# Mutating an antibody against a ketosteroid isomerase-like protein

Target, ketosteroid isomerase-like protein: MRHAEDLAGINAALACYVDGVNQRDAALWASSWDEEAEWRLFDPEPVRGREAIVAAWTAAMADFPFVVMHATQGQVLVEGDEAQGRSYTSEVAETADGRHLRVWGCYVDRYRKRNGVWRFSSRTFSILKSEDHSS

Starting antibody Fv, each chain numbered sequentially: VH: QVQLVQSGAEVKKPGSSVKVSCKASGGTFNSYQFNWVRQAPGQGLEWMGGIFYLFDIANYAQKFQGRVTITADKSTSTAYMELSSLRSEDTAVYYCARTLWYGAALIGGMDVWGQGTTVTVSS VL: QSVLTQPPSASGTPGQRVTISCSGSSSNTDLDGINWYQQLPGTAPKLLIYDNNKRASGVPDRFSGSKSGTSASLAISGLQSEDEADYYCAADDSKNYVWVFGGGIKLTVL

Structure prediction before any mutation:
Amino acid sequence: MRHAEDLAGINAALACYVDGVNQRDAALWASSWDEEAEWRLFDPEPVRGREAIVAAWTAAMADFPFVVMHATQGQVLVEGDEAQGRSYTSEVAETADGRHLRVWGCYVDRYRKRNGVWRFSSRTFSILKSEDHSS
Amino acid sequence: QVQLVQSGAEVKKPGSSVKVSCKASGGTFNSYQFNWVRQAPGQGLEWMGGIFYLFDIANYAQKFQGRVTITADKSTSTAYMELSSLRSEDTAVYYCARTLWYGAALIGGMDVWGQGTTVTVSS
Amino acid sequence: QSVLTQPPSASGTPGQRVTISCSGSSSNTDLDGINWYQQLPGTAPKLLIYDNNKRASGVPDRFSGSKSGTSASLAISGLQSEDEADYYCAADDSKNYVWVFGGGIKLTVL
């Protein structure tokens, strides 16, 4: 019972993240993050805190008038009110000047439950593959 | 329409510093790495470092670690490269160039270059 | 530390096909895709080829790139006098977000 409920809550956090991207809904995307979360895209220095993470994401999204993200939850280990696992992303993006991108990635994630709600406490991204289909 | 416009030529004495600017225009540049590449007279291209200015994350070639500082001002879409403890062998043309990033991938090479800034180091 | 090696010069006559090479310092280079830049005398470099074999916008199809193992090639068919320039290969290390340039090759058109 509790294990299934925790897994559902963790999946809901990922769903808020993905839907936030696809609907360009900053509030929904922000709701996937813990207040003190860390987001690591491409070096060991994270963006720290929900407010800074949302500001950085909003600024980056302005460069991509089109983005679609699909994600798949990998294995997750739940220990009390904390969890860790992997998730996999498949993204298509277009820039304003006509570049067409495909990026596949893996997030190593940590989650925290506060007041009954699971959110990302840490996301660390690594690239699996990228393609530039611009012409 | 996208342009990188660099600051003007500089003449410097050995032991001093130089700070070169690179202003981007014709779009938004949040998802770009701004690179600095130099070329001494008669020599090849040499990457010095770059910055993901949205995050203030700079990466440097090992040769320049400790002498070069790369910064950005997001309000003016401008990147800066400061090279300290100048020597005569630092006489070169200094270029800025951009590379798109998405996710954690650098994509498509250095697609737009600035015009170059000549720095001459002489006594 | 990755190194890209290019011969110092090459030459050809108008109409010929020439191939310019670039090789890594070892078979286990952590470099992603190879890019090629053209630098005309007195000008900034210009991107020709990215991701081994994709032409940048506005680059004629007589320029082509390929990669095999740690070796990369830029081929120029139908050589023209305006192709006389320096050519650089380059690659990024997406792990460390650094760039490496080859030493450059001077192409002379006779």
């Amino acid at each position: 019972m509790r294990h299934a409920e925790d897994l559902a809550g963790i999946n809901a956090a990922l769903a808020c993240y993905v839907d936030g991207v696809n609907q360009r809904d900053a509030a929904l995307w922000a709701s996937s993050w813990d207040e003190e979360a860390e987001w690591r895209l491409f070096d060991p220095e994270p963006v720290r805190g929900r407010e800074a993470i949302v500001a950085a994401w909003t600024a980056a999204m302005a460069d991509f008038p089109f983005v679609v993200m699909h994600a798949t939850q990998g294995q997750v280990l739940v220990e009390g009110d904390e969890a860790q696992g992997r998730s996999y992303t498949s993204e298509v993006a277009e820039t304003a000047d006509g570049r067409h991108l495909r990026v596949w990635g893996c997030y190593v994630d940590r989650y925290r439950k506060r007041n009954g709600v699971w959110r990302f406490s840490s996301r660390t991204f690594s690239i699996l593959k990228s393609e530039d289909h611009s012409s | 329409q996208v342009q990188l416009v660099q600051s003007g030529a500089e003449v410097k004495k050995p032991g001093s510093s130089v700070k070169v600017s690179c202003k981007a225009s014709g779009g938004t540049f949040n998802s770009y790495q701004f690179n600095w590449v130099r070329q001494a007279p008669g020599q090849g291209l040499e990457w010095m470092g770059g910055i993901f200015y949205l995050f203030d994350i700079a990466n440097y070639a090992q040769k320049f670690q400790g002498r070069v500082t790369i910064t950005a001002d997001k309000s003016t879409s401008t990147a800066y490269m400061e090279l300290s403890s100048l020597r005569s062998e630092d006489t070169a043309v200094y270029y800025c160039a951009r590379t798109l990033w998405y996710g954690a991938a650098l994509i498509g090479g250095m697609d737009v270059w600035g015009q170059g800034t000549t720095v001459t180091v002489s006594s | 530390q990755s190194v890209l090696t290019q011969p110092p010069s090459a030459s050809g006559t108008p109409g010929q096909r020439v191939t310019i090479s670039c090789s890594g310092s070892s078979s286990n280079t952590d470099l992603d895709g190879i890019n090629w830049y053209q630098q005309l005398p007195g000008t900034a470099p210009k991107l020709l080829i990215y991701d081994n074999n994709k032409r940048a916008s506005g680059v004629p199809d007589r320029f082509s790139g390929s990669k095999s193992g740690t070796s990369a090639s830029l081929a120029i068919s139908g050589l023209q006098s305006e192709d006389e320039a320096d050519y650089y290969c380059a690659a990024d290390d997406s792990k460390n977000y650094v760039w490496v340039f080859g030493g450059g090759i001077k192409l002379t058109v006779l």

Nothing here is measured in a lab: structures are predicted, and each effect is judged by a computed score.

## Heavy Leu100→Thr + Tyr102→Asn

Problem: Do smaller, polar side chains suit CDR-H3?

Solution: The variant is far inferior by the score and cannot be placed reliably. Originally, both residues touch target Phe64 and Leu101, and heavy Tyr102 hydrogen-bonds to target Glu91. The replacements probably cover this largely hydrophobic patch poorly. The starting design remains the current lead.

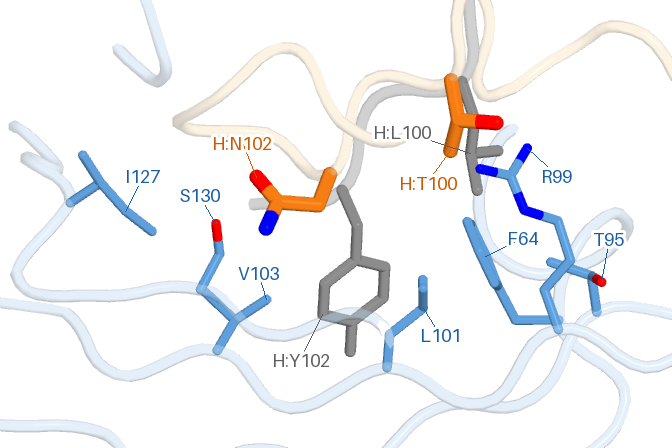
Heavy Leu100→Thr + Tyr102→Asn overlaid on the earlier pose near target Phe64 and Leu101, with old side chains gray, new ones orange and target residues blue. Here and below, any dashes link polar atoms that lie close in one sampled model; a bond that most other predictions lack is treated as absent in the text.

## Heavy Asn30→Leu + Phe52→Gln + Arg98→Asn + light Tyr97→Arg

Problem: What follows from changing four loops together?

Solution: Predicted binding is much weaker, with no dependable pose. The mutations remove two rings from target Phe42, a salt bridge to target Asp97 and a hydrogen bond to target Ala59. Any of these losses could matter.

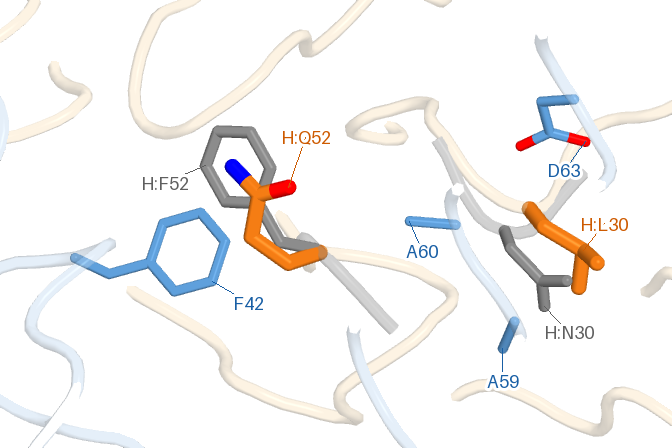
Heavy Asn30→Leu + Phe52→Gln near target Phe42, Ala59 and Asp63.

## Heavy Leu54→His + Leu100→Ile

Problem: How do histidine and isoleucine compare with these leucines?

Solution: They are far inferior by the score, leaving the pose uncertain. In the current lead, heavy Leu54 rests on target Ala59 and Ala60. Histidine may be too polar there, or isoleucine's branching may fit poorly beside target Phe64.

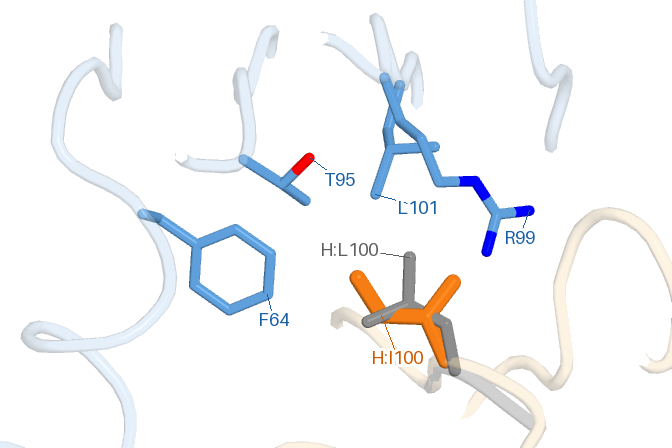
Heavy Leu100→Ile among target Phe64, Thr95, Arg99 and Leu101.

## Heavy Tyr102→Leu + Asp111→Glu

Problem: What if CDR-H3 trades a ring for leucine and lengthens an acid?

Solution: The variant is predicted to bind more weakly. Heavy Glu111 preserves the salt bridge to target Arg99. Heavy Leu102 retains several hydrophobic contacts but loses target Ala93 and the hydrogen bond to target Glu91, making it the likelier cause.

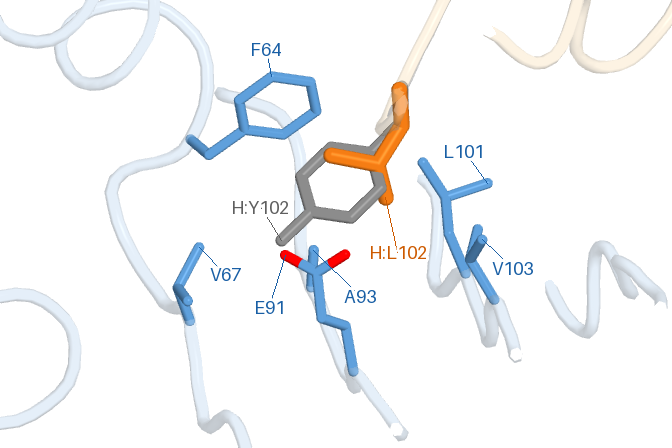
Heavy Tyr102→Leu near target Phe64, Glu91 and Ala93.

## Heavy Thr28→Ser + Asn30→Ser

Problem: How do two serines fare in CDR-H1?

Solution: By the score, they are far inferior. Heavy Ser28 still hydrogen-bonds to target Asp63, but heavy Ser30 loses asparagine's bonds to target Ala59 and Asp63, perhaps loosening the loop. The heavy Arg98 salt bridge also disappears.

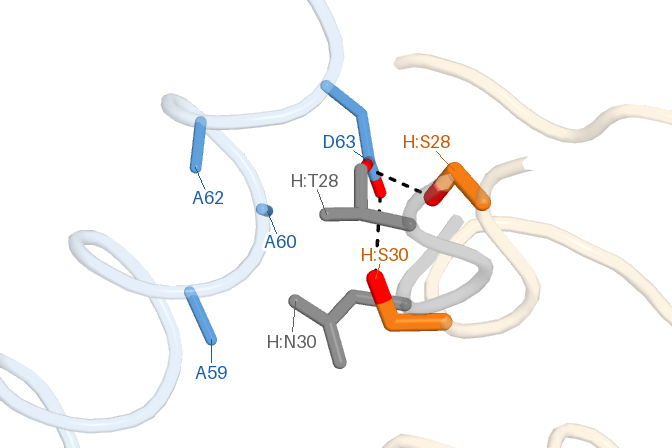
Heavy Thr28→Ser + Asn30→Ser beside target Ala59 and Asp63.

## Heavy Ile57→Glu + Ala104→Asn

Problem: What does added polarity do in CDR-H2 and CDR-H3?

Solution: This variant is predicted to bind more tightly and becomes the current lead. Heavy Asn104 exchanges alanine's contact with target Phe42 for a hydrogen bond to the target Phe125 backbone. Heavy Glu57 lies against target Glu45, which isoleucine only grazed. Since like charges repel, the new bond seems the likelier benefit, though neither mutation is tested alone.

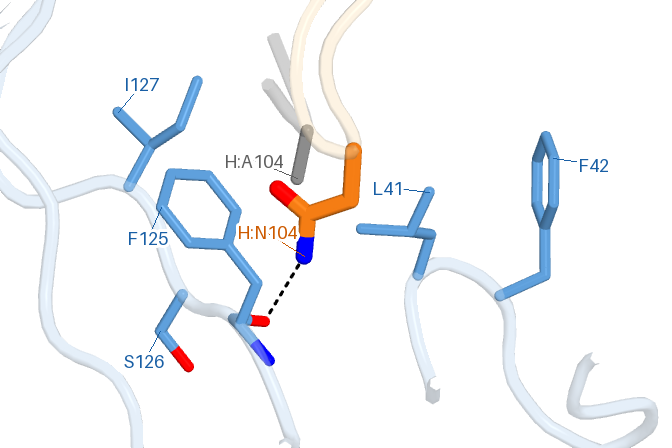
Heavy Ala104→Asn near target Phe42 and Phe125.

## Heavy Phe52→Val + Glu57→Trp

Problem: What happens when aromatic bulk moves along CDR-H2?

Solution: The result is superior by the score and becomes the current lead. Heavy Val52 gives up target Phe42, while heavy Trp57 takes up that contact and removes an acid near target Glu45. Heavy Asn104 also gains a bond to the target Leu41 backbone. These gains plausibly outweigh the loss.

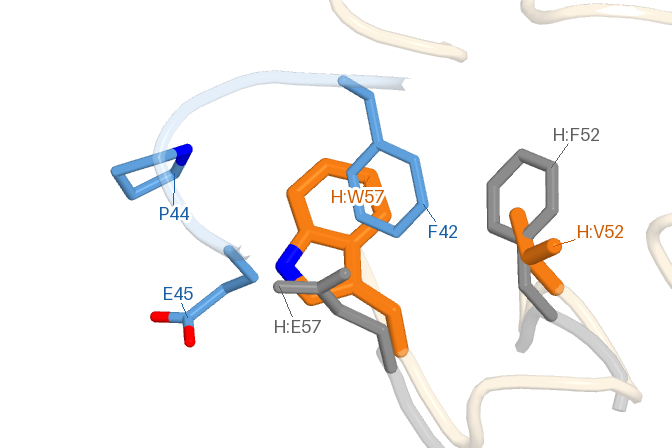
Heavy Phe52→Val + Glu57→Trp near target Phe42 and Glu45.

## Heavy Ser31→Leu + Leu106→Pro

Problem: Does leucine in CDR-H1 pair well with proline in CDR-H3?

Solution: Weaker binding is predicted. Heavy Leu31 gains target Ala60 but loses serine's side-chain bond to target Asp63. Heavy position 106 has no lasting contact either way, yet proline may reshape its loop, since heavy Leu100 and Trp101 both lose contacts.

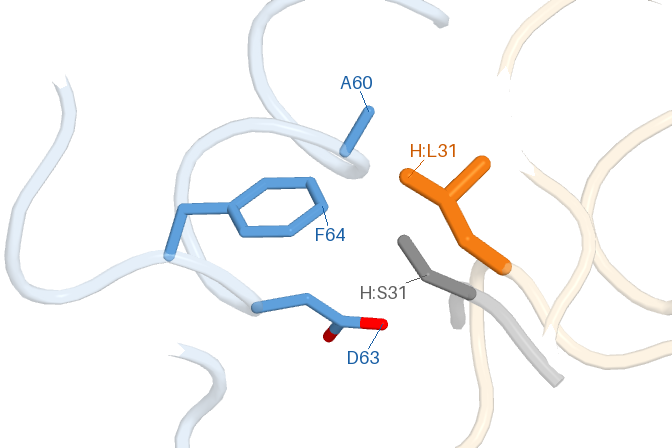
Heavy Ser31→Leu beside target Ala60, Asp63 and Phe64.

## Heavy Asn30→Trp + Asn104→Phe + Ala105→Val + light Arg55→Tyr

Problem: What does more hydrophobic bulk bring?

Solution: The variant is predicted to bind much more weakly. Heavy Trp30 and Phe104 touch the target but lack the asparagines' hydrogen bonds to its backbone, a plausible cost. Heavy Val105 still meets target Ile127, and light position 55 stays outside the interface.

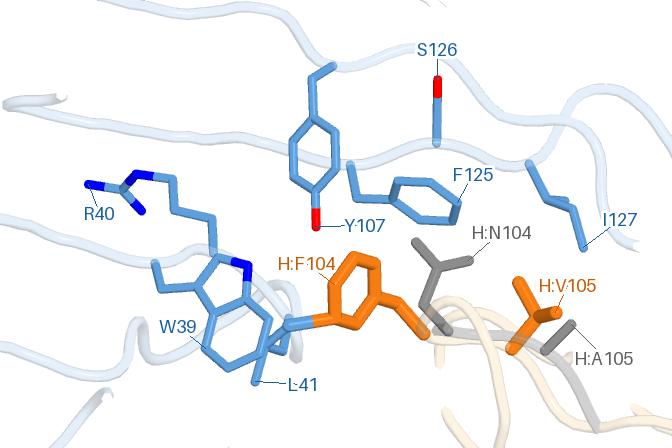
Heavy Asn104→Phe + Ala105→Val near target Leu41, Phe125 and Ile127.

## Heavy Ser31→Arg + Trp57→Ser + Gly103→Asn + Asn104→Gln

Problem: How do polar replacements across the heavy loops perform?

Solution: They prove far inferior by the score, without a trustworthy pose. Removing tryptophan from target Phe42 or lengthening the amide that bonds to target Leu41 and Phe125 could contribute.

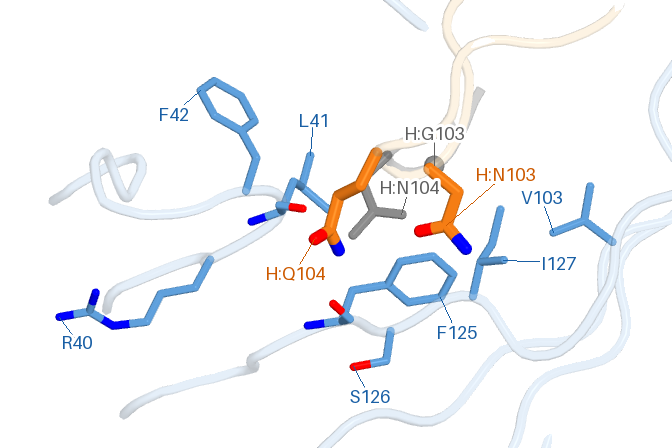
Heavy Gly103→Asn + Asn104→Gln overlaid on the earlier pose near target Leu41 and Phe125.

## Heavy Leu54→Thr + Phe55→Tyr + Trp57→Gln + Gly103→Asn

Problem: What about a more polar CDR-H2, with asparagine in CDR-H3?

Solution: Much weaker binding is expected. Heavy Asn103 gains a hydrogen bond to target Glu91, but heavy Asn104 and light Lys54 lose bonds to the target backbone. Heavy Thr54 meets target Ala56 instead of Ala60. Heavy Tyr55 and Gln57 still touch target Phe42, though their polarity may suit it less.

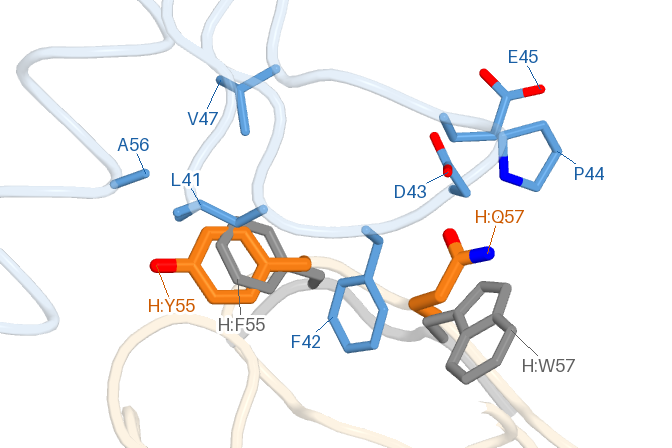
Heavy Phe55→Tyr + Trp57→Gln near target Phe42, Glu45 and Val47.

## Heavy Thr28→Asn + Ser31→Arg + Tyr32→Lys + Gly108→Lys

Problem: Does positive charge help near target Asp63, Asp97 and Asp132?

Solution: This variant is far inferior by the score, and its placement is unresolved. Heavy Thr28 and Ser31 hydrogen-bond to target Asp63 in the current lead. Longer side chains may disrupt that fit despite complementary charge.

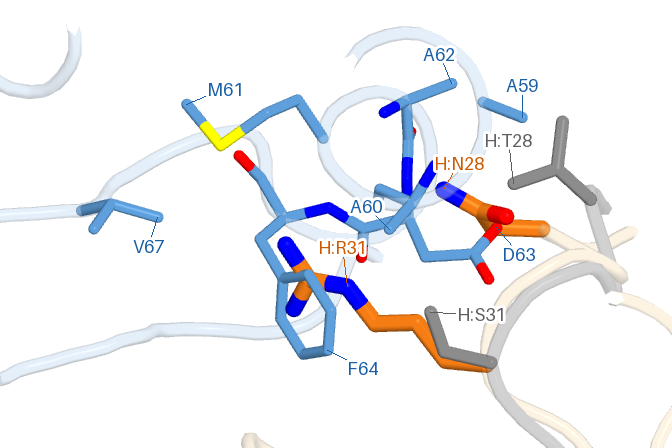
Heavy Thr28→Asn + Ser31→Arg overlaid on the earlier pose near target Asp63 and Phe64.

## Heavy Trp57→Lys + Met110→Leu

Problem: What changes with lysine in CDR-H2 and leucine in CDR-H3?

Solution: The score is about level, so the current lead stays. Heavy Lys57 keeps touching target Phe42, perhaps through its long carbon chain. Heavy position 110 makes no persistent target contact with either side chain.

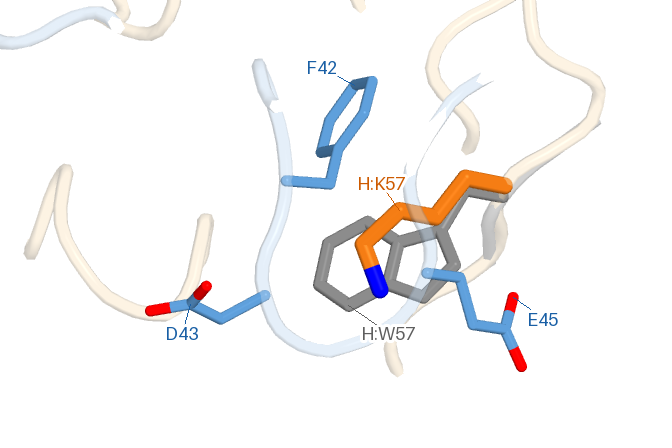
Heavy Trp57→Lys near target Phe42, Asp43 and Glu45.

## Heavy Asn104→Tyr + Ile107→Trp

Problem: How does CDR-H3 respond to two more aromatics?

Solution: The pair is inferior by the score. Heavy Trp107 reaches more target residues but loses the backbone bond to target Arg99, while heavy Tyr104 forfeits asparagine's bonds. The heavy Asp111 salt bridge also goes. Broader contact apparently cannot repay these polar losses.

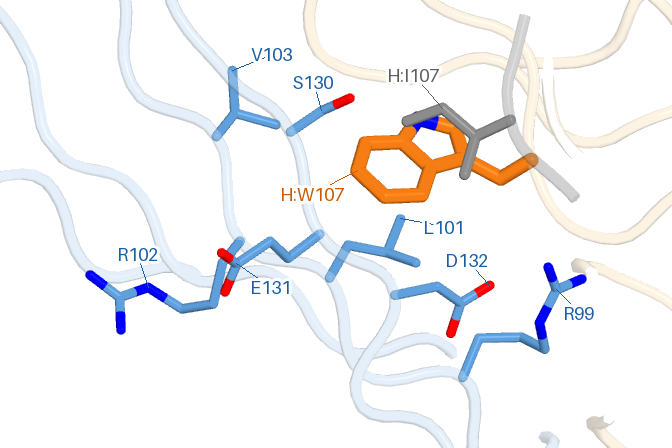
Heavy Ile107→Trp near target Arg99, Leu101 and Asp132.

## Heavy Phe29→Leu + Ser31→Thr + Gly103→Ile + light Arg55→Lys

Problem: What if three conservative swaps accompany a glycine replacement?

Solution: Predicted binding weakens. Heavy Thr31 keeps serine's bonds, and heavy Leu29 and light Lys55 remain peripheral. Heavy Ile103 settles against target Phe125, but heavy Leu100 and Ile107 lose contacts, suggesting that added bulk shifts CDR-H3.

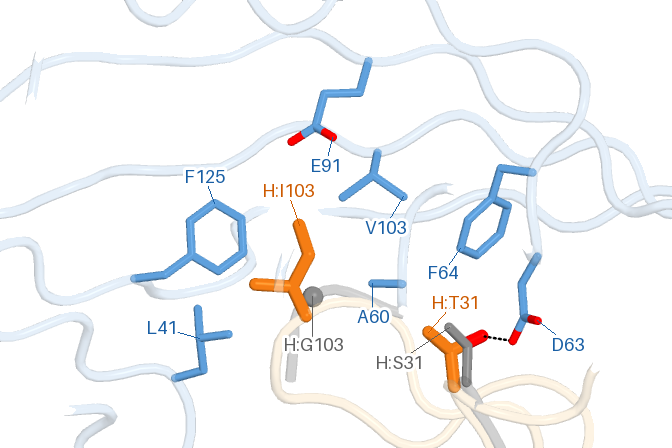
Heavy Ser31→Thr + Gly103→Ile near target Asp63 and Phe125.

## Heavy Ser31→Leu + Val52→Phe + Leu100→Phe + Met110→Leu

Problem: How do two leucines and two phenylalanines fare together?

Solution: Tighter binding is predicted, making this the current lead. Heavy Phe52 regains target Phe42, and heavy Phe100 keeps leucine's partners, including target Phe64, which heavy Leu31 also touches. Serine's side-chain bond to target Asp63 goes, but heavy Asn30 supplies one, and heavy Tyr32 bonds to target Asp97. Fuller hydrophobic packing may help, although no mutation can be credited alone.

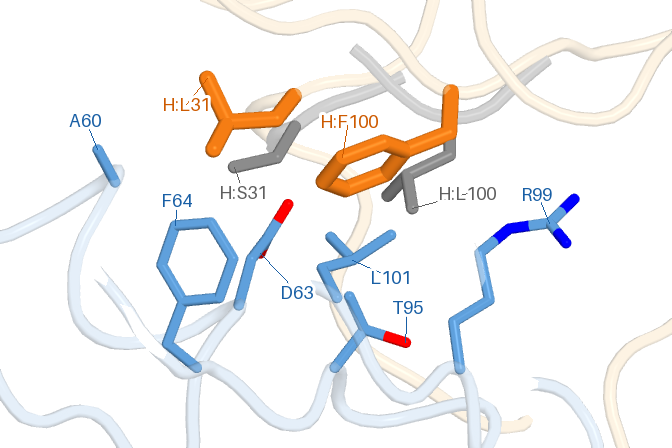
Heavy Ser31→Leu + Leu100→Phe near target Asp63, Phe64 and Leu101.

## Heavy Asn30→Ser + Trp57→Ile

Problem: What does trimming these CDR-H1 and CDR-H2 side chains do?

Solution: It leaves the variant far inferior by the score. Heavy Ser30 keeps the bond to target Ala59 but loses the side-chain bond to target Asp63. Heavy Ile57 retains target Phe42 while trading Pro44 for Glu45. Both variants containing heavy Ser30 fare badly, hinting that asparagine's reach matters.

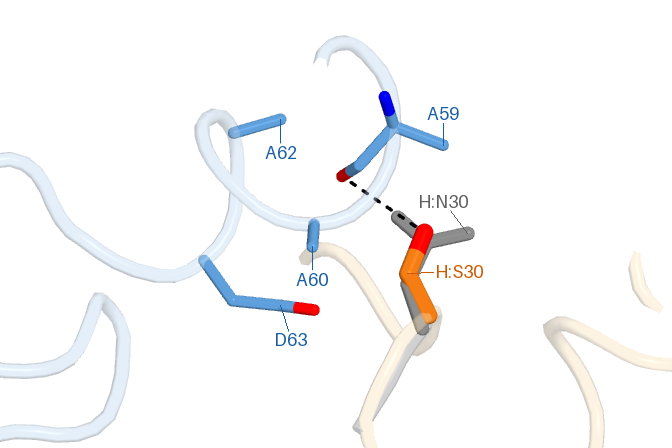
Heavy Asn30→Ser beside target Ala59 and Asp63.

## What the predictions favor

The best design carries heavy Ser31→Leu + Ile57→Trp + Leu100→Phe + Ala104→Asn + Met110→Leu, with heavy Phe52 restored. It is far superior to the start by the score, and its interface is confidently modelled.

Final sequence: VH: QVQLVQSGAEVKKPGSSVKVSCKASGGTFNLYQFNWVRQAPGQGLEWMGGIFYLFDWANYAQKFQGRVTITADKSTSTAYMELSSLRSEDTAVYYCARTFWYGNALIGGLDVWGQGTTVTVSS VL: QSVLTQPPSASGTPGQRVTISCSGSSSNTDLDGINWYQQLPGTAPKLLIYDNNKRASGVPDRFSGSKSGTSASLAISGLQSEDEADYYCAADDSKNYVWVFGGGIKLTVL

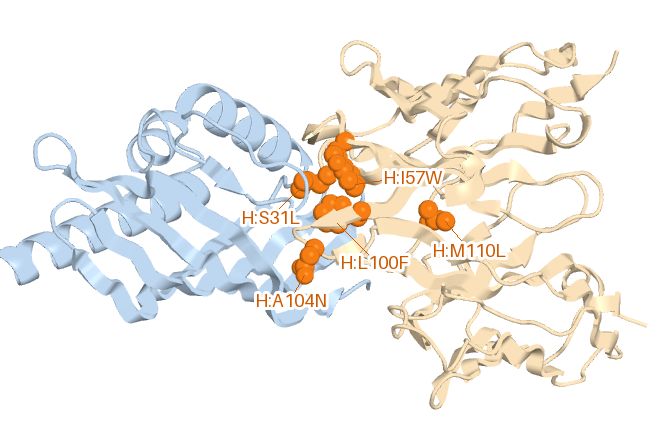
The final complex, with the target pale blue, the binder pale orange and mutated side chains as orange spheres.

The predictions favor hydrophobic cover for two target phenylalanines. Target Phe42 meets heavy Phe52, Phe55, Trp57 and Trp101 and light Tyr97, although lysine appears tolerable at heavy 57. Target Phe64 meets heavy Leu31, Phe100 and Tyr102.

Around these patches, they favor well-placed polar groups: heavy Thr28 and Asn30 at target Asp63, heavy Tyr102 at target Glu91, and heavy Asn104 at the target backbone. Heavy Arg98 and Asp111 supply salt bridges to target Asp97 and Arg99.

Because mutations come in groups, the warnings are tentative. The predictions disfavor replacing heavy Asn30, Tyr102 or Gly103, enlarging heavy Asn104, and placing arginine at heavy 31.